# Editing a nanobody against a bacterial DUF86 protein

Our target was a bacterial DUF86 domain-containing protein, possibly a single domain of it: MNKNILLYLNDILESIALVEQYVSGVKEEDFSRDKEKQDSVIRRLMIIGEAATRVPKEIRALSPDTQWRAIIGFRNVVIHEYAGVSMGRVWEIVEQELPPLKSQLTTLLSAVSSMAEGKGKSASGT

We started from this nanobody: QVQLQESGGGLVQAGGSLRLSCAASGSGSRPIAMGWYRQAPGKQREFVAISFRRATGYAGSVKGRFTISRDNAKNTVYLQMNSLEPEDTAVYYCNVVVGDSAYWGQGTQVTVSA

A model of the two together, with the target as the first chain:
Amino acid sequence: MNKNILLYLNDILESIALVEQYVSGVKEEDFSRDKEKQDSVIRRLMIIGEAATRVPKEIRALSPDTQWRAIIGFRNVVIHEYAGVSMGRVWEIVEQELPPLKSQLTTLLSAVSSMAEGKGKSASGT
Amino acid sequence: QVQLQESGGGLVQAGGSLRLSCAASGSGSRPIAMGWYRQAPGKQREFVAISFRRATGYAGSVKGRFTISRDNAKNTVYLQMNSLEPEDTAVYYCNVVVGDSAYWGQGTQVTVSA
Repeated sequence: MNKNILLYLNDILESIALVEQYVSGVKEEDFSRDKEKQDSVIRRLMIIGEAATRVPKEIRALSPDTQWRAIIGFRNVVIHEYAGVSMGRVWEIVEQELPPLKSQLTTLLSAVSSMAEGKGKSASGT
Repeated sequence: QVQLQESGGGLVQAGGSLRLSCAASGSGSRPIAMGWYRQAPGKQREFVAISFRRATGYAGSVKGRFTISRDNAKNTVYLQMNSLEPEDTAVYYCNVVVGDSAYWGQGTQVTVSA
């Protein structure tokens, strides 16, 4: 198992944890007025999207419920104050899309890690 | 279209054993991965065991008690579950990956009574 895959999955999970920290106790109204938090969250979403592009398709298939195209699209969420896209979309990603992603990729990381740790073992049978 | 046939679940007393099976048909090519996940009521689905190409892996909670194996001629994956504990109670789902596509079974209930 390529150990770089574990790094990419961990980068995603760490970035989600940072977003959770940045918005802990924060309401959408407060987020919409706080440019520092907006920039910090957007930066993490871009990192999540970029790391997701580096996960091989065969590994993505191990987490088929994950909306990989949408997540990779987080690279482009950035646009948005100067392109007219509201922070409402950014907040929607944080509130609605990151929690299931965290769960799904925690499970995926567990599966991928178990194969790296057990490298050299074979399934019985042929 | 890939079809998955799961079997082998049921009710067993703690300390007992069960063997789950999942046969994949209609794939056209050999699956690159076959594995097992489980979901207890009110919990998130969690990884149990996987056979990915030549590698195998197990969740820490089942390592040493469960054994995954494949019959490539039948495109079938098995999960031998020994020393079952009540916390192993869950719906077990087969997952099969052919190329870049993944398929879930409908799930089979495993219930371990104290």

The site lay mostly on target helices, with charges at K57 and E58 beside a nonpolar patch formed by I59, A61, L62 and M115. The binder's I50 and F52 covered much of that patch, while its R53 made a salt bridge to target E58. Its framework residues Y37, Q44, R45 and F47 met the target between S103 and S114, and W104 rested against target P64.

All the structures and binding effects here were computed from modelled interfaces, and none was measured. Numbering runs sequentially along each chain, without an antibody scheme. Each trial edited the best binder so far, which we'll call the incumbent.

## 1. I32G, F52W and G57F

With I32G, F52W and G57F together, the predicted interaction lost a great deal of strength. The variant could not be placed reliably on the target. Previously, I32 in CDR1 had leaned on target E58, F52 in CDR2 had covered target M1, E58, I59 and M115, and G57 had grazed target S114 and M115. We couldn't single out one edit.

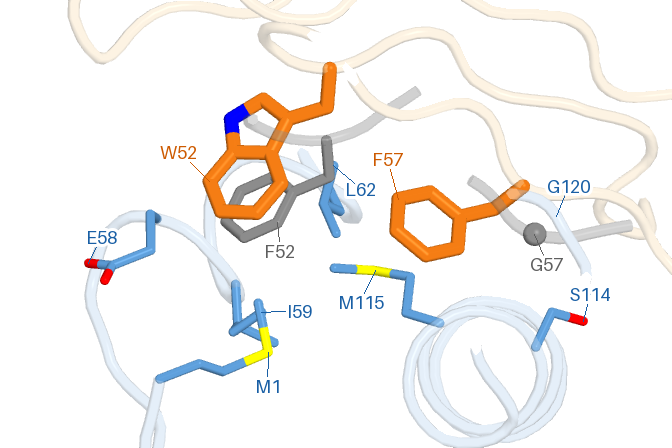
F52W and G57F near target E58, I59, L62 and M115, with old side chains gray, new ones orange and target residues blue. Each close-up shows one of several predicted models, with close polar atoms joined by dashes; some don't hold up in repeat predictions, and the text doesn't count them.

## 2. G57S

For G57S alone, predicted affinity was far lower than the incumbent's. Again, no dependable pose emerged. Glycine has no side chain and allows unusual backbone angles, so even serine may have crowded target S114 and M115 or strained CDR2.

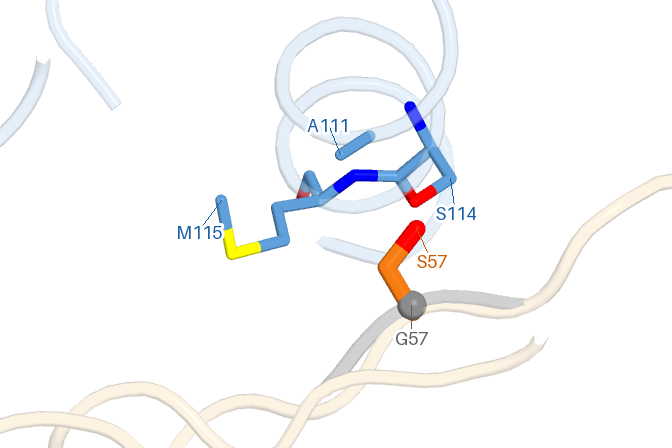
G57S laid onto the earlier design's pose, near target A111, S114 and M115.

## 3. G57F

The G57F variant's modelled grip was much looser than the incumbent's. Its position on the target was uncertain too. A small polar side chain and a large aromatic one had now fared alike, suggesting that binder position 57 needed glycine itself.

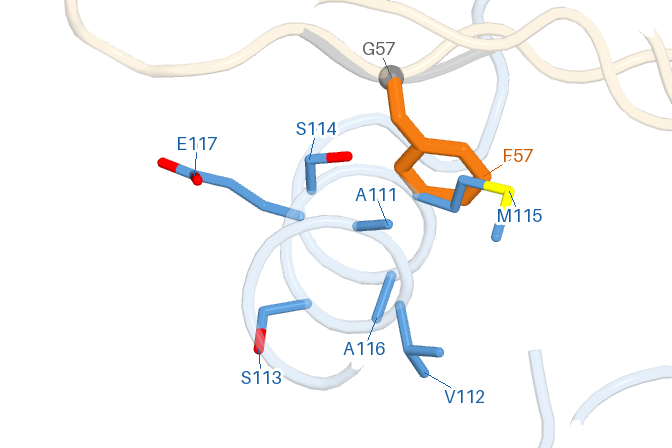
G57F laid onto the earlier design's pose, near target A111 through E117.

## 4. S51T, R53T and D100S

What S51T, R53T and D100S produced was much weaker predicted binding. There was no trustworthy complex to inspect. Binder S51 had made no consistent contact, but R53 had paired with target E58, and D100 in CDR3 had touched target K57. Removing two charges that complemented the target plausibly hurt, though their effects weren't separated.

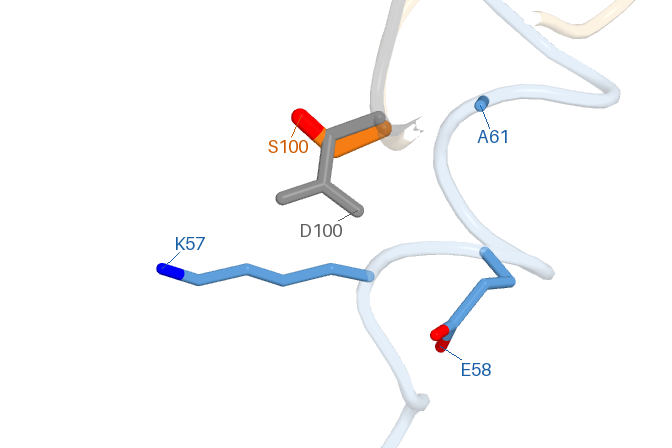
D100S laid onto the earlier design's pose, near target K57, E58 and A61.

## 5. T56I, V97Y and G99D

T56I, V97Y and G99D together were a predicted improvement, and became the incumbent. In CDR3, V97 had touched target A61, and tyrosine reached E58 as well. Binder D99 lost glycine's faint contact with that glutamate, while D100 gained a salt bridge to target K57. In CDR2, I56 still only skimmed target S114 and M115. The credit belonged to the set.

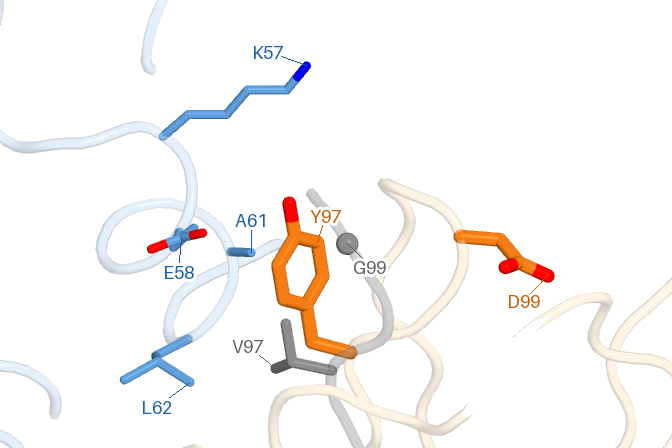
V97Y and G99D near target K57, E58, A61 and L62.

## 6. I56L

With I56L, the modelled interaction lost much of its strength. No reliable pose remained. Isoleucine had hardly touched the target, and leucine is just as large and nonpolar, so the contacts didn't explain this.

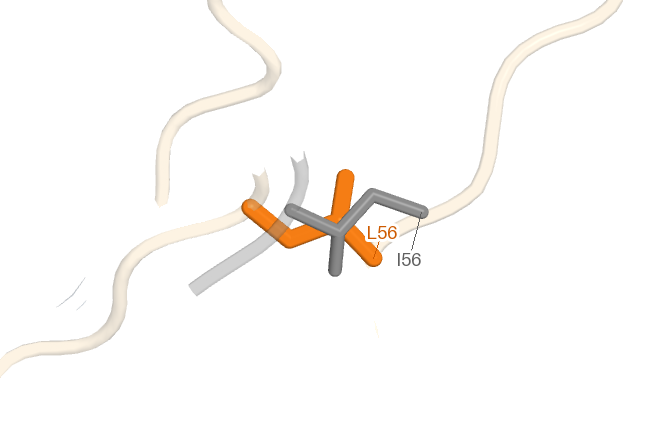
I56L, with no target residue close enough to draw.

## 7. R53H

R53H had far lower predicted affinity than the incumbent. Its placement was uncertain. Histidine is shorter than arginine and mostly uncharged at neutral pH, so it probably couldn't maintain the salt bridge to target E58.

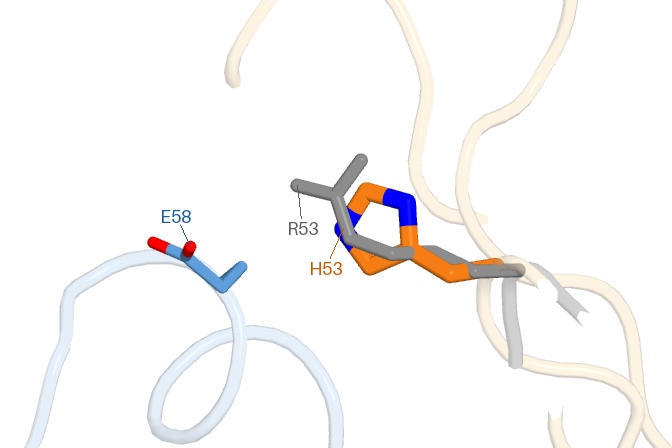
R53H beside target E58.

## 8. F52L, I56M and G57S

With F52L, I56M and G57S, the computed grip was far looser. The model found no convincing arrangement. Binder F52 had covered target E58, I59, L62 and M115, while I56 and G57 had only brushed the surface. G57S had already been costly alone, so we learned little about the other two.

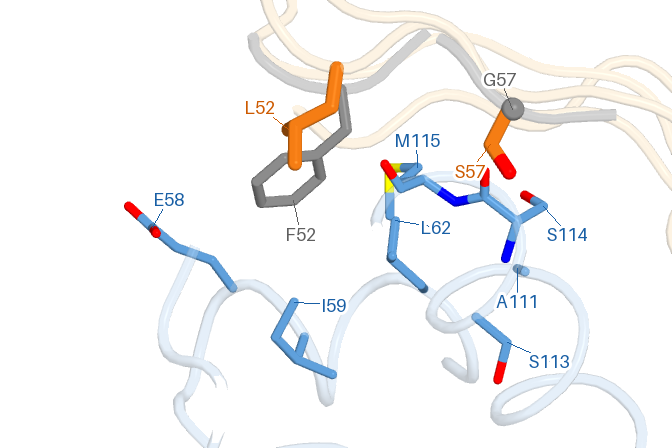
F52L and G57S laid onto the earlier design's pose, near target I59, L62, S114 and M115.

## 9. F52L, R53T and D100S

F52L, R53T and D100S produced much weaker predicted binding. Here too the pose was unreliable. The binder had given up an aromatic ring and the side chains bridging to target E58 and K57. Any of those losses could have mattered.

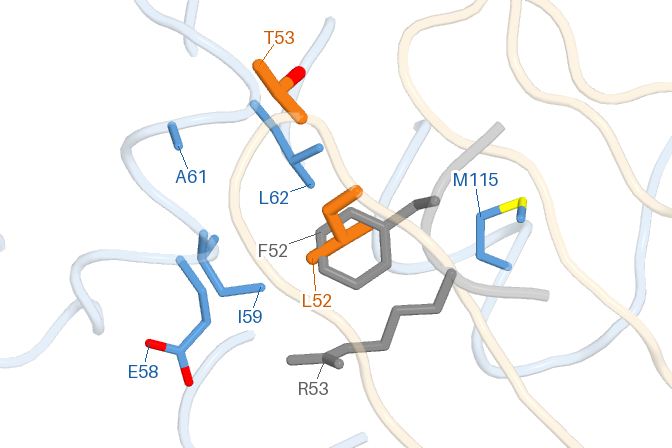
F52L and R53T near target E58, I59, A61, L62 and M115.

## 10. A55K

A55K was a predicted improvement, and we carried it forward. Like alanine, this CDR2 lysine lay against target M115, and its longer hydrocarbon stem may have offered more surface. Meanwhile, binder D100 lost its salt bridge to target K57, so that pairing was apparently dispensable.

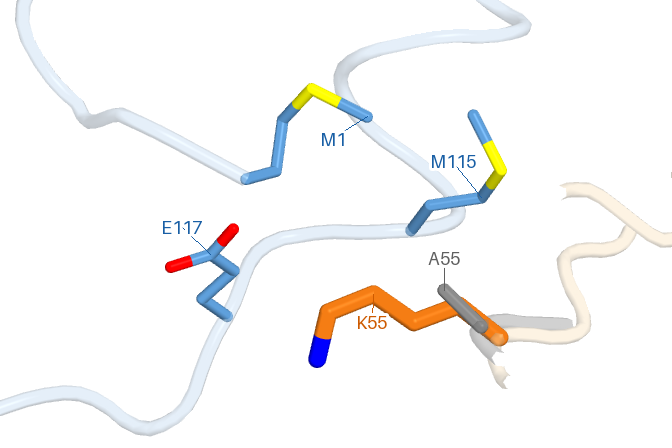
A55K near target M1, M115 and E117.

## 11. F52W

With F52W alone, the predicted interaction weakened sharply. Tryptophan kept most of phenylalanine's partners but lost target L62. Farther away, binder Y37 and R45 let go of target T107, and F47 of target S110. The larger ring seemed to have shifted the whole nanobody.

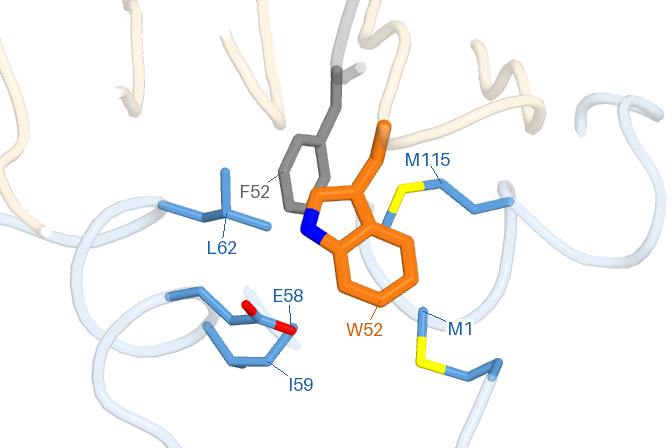
F52W near target M1, E58, I59, L62 and M115.

## 12. A102L

For A102L, computed affinity was far below the incumbent's. This CDR3 residue still touched target P64, but the framework contacts rearranged. Binder Y37 moved from target T107 to P64, and F47 picked up T107. The hydrogen bonds from binder Q44 and R45 to target S103 and T107 disappeared. Leucine probably acted as a wedge.

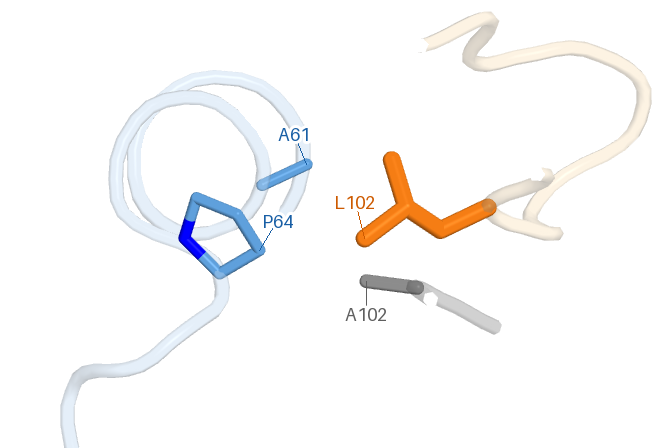
A102L beside target A61 and P64.

## 13. A102G

The A102G variant's predicted grip was tighter, making it the incumbent. Alanine had pressed against target P64, whereas glycine only brushed A61 and P64. So less contact did better here. Taken with leucine, that suggested this spot needed clearance.

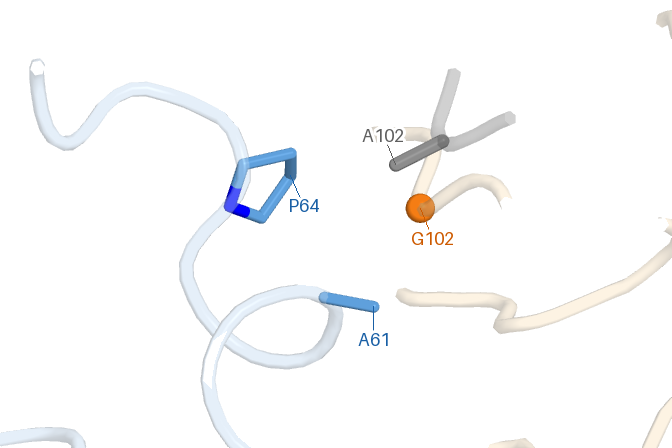
A102G beside target A61 and P64.

## 14. G57S

What G57S produced on this newer incumbent was, again, much weaker predicted binding. This time we had a pose to examine. Serine settled against target M115, while binder K55 lost its contact there. Even a small side chain apparently disturbed how CDR2 sat.

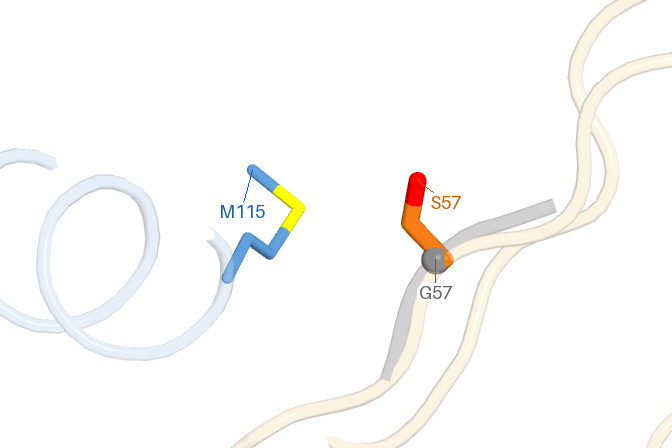
G57S near target M115, with the old binder laid onto the new pose.

## 15. S101E

S101E was predicted to be a wash, so the incumbent stayed. This CDR3 serine had only grazed target A61, and glutamate found no regular partner. The added charge probably faced solvent.

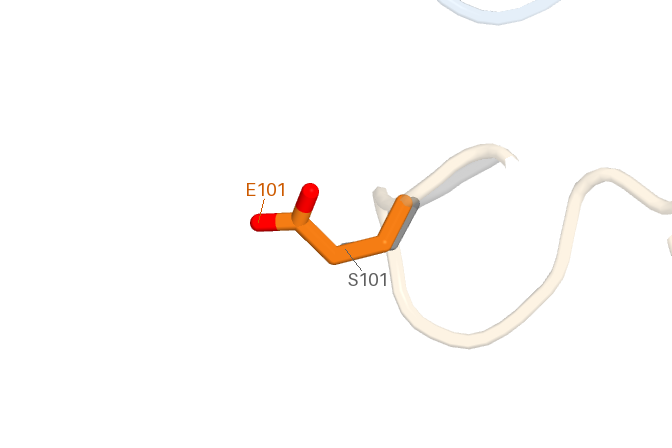
S101E, with no target residue close enough to draw.

## 16. Y97V

With Y97V, the predicted interaction gained strength, and this return to valine became the incumbent. Tyrosine had touched target E58 and A61; valine fitted against A61 and L62, a nonpolar pair that suited it. Binder I32 regained target E58, and D100 rested on target K57, though near E58's like charge. Tyrosine may therefore have been a passenger in trial 5.

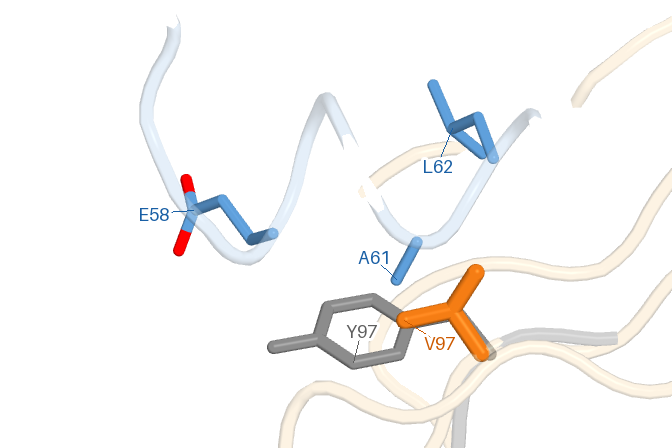
Y97V near target E58, A61 and L62.

## 17. F52M

F52M had a predicted affinity similar to the incumbent's, and we kept phenylalanine. Methionine held target E58, I59 and M115 but lost M1 and L62. Its flexible, nonpolar chain seemed to fill enough of the space without tryptophan's bulk.

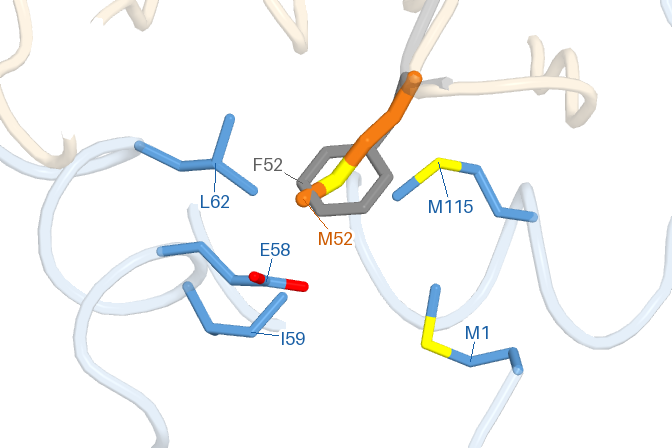
F52M near target M1, E58, I59, L62 and M115.

## 18. I56Y

The I56Y variant's modelled grip was about as tight as before, and the incumbent stood. Tyrosine traded light contact with target S114 and M115 for packing against target A123. Why this position accepted tyrosine but not leucine remained unexplained.

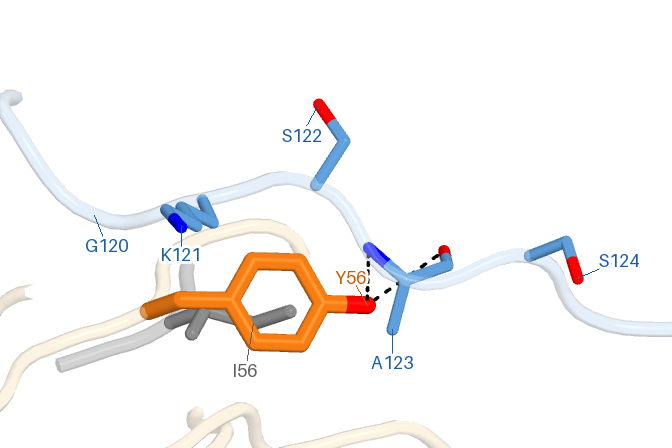
I56Y near target G120 through S124.

## What this target wants

The best design came from trial 16: QVQLQESGGGLVQAGGSLRLSCAASGSGSRPIAMGWYRQAPGKQREFVAISFRRKIGYAGSVKGRFTISRDNAKNTVYLQMNSLEPEDTAVYYCNVVVDDSGYWGQGTQVTVSA

It carried A55K, T56I, G99D and A102G. Its interface was modelled with confidence, and its predicted binding was far stronger than the starting nanobody's.

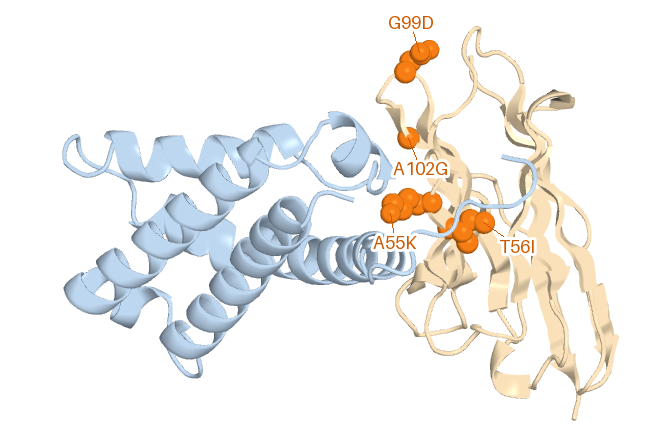
The final complex, with the target pale blue, the binder pale orange and side chains that differ from the start as orange spheres.

The predictions favor a snug, nonpolar centre. Binder position 52 suits phenylalanine or methionine against target I59 and M115, and position 97 suits compact valine against target A61 and L62. Around that centre, they favor arginine at binder 53 to pair with target E58, lysine at 55 alongside target M115, and glycine at both 57 and 102.

The binder's I32, I50, Y37, Q44, R45, F47 and W104 also carried the modelled interface, though none was edited alone. The predictions argue against tryptophan at 52, histidine at 53 and leucine at 56. Above all, they discourage adding bulk at binder 57 or 102, where this target appears to want room.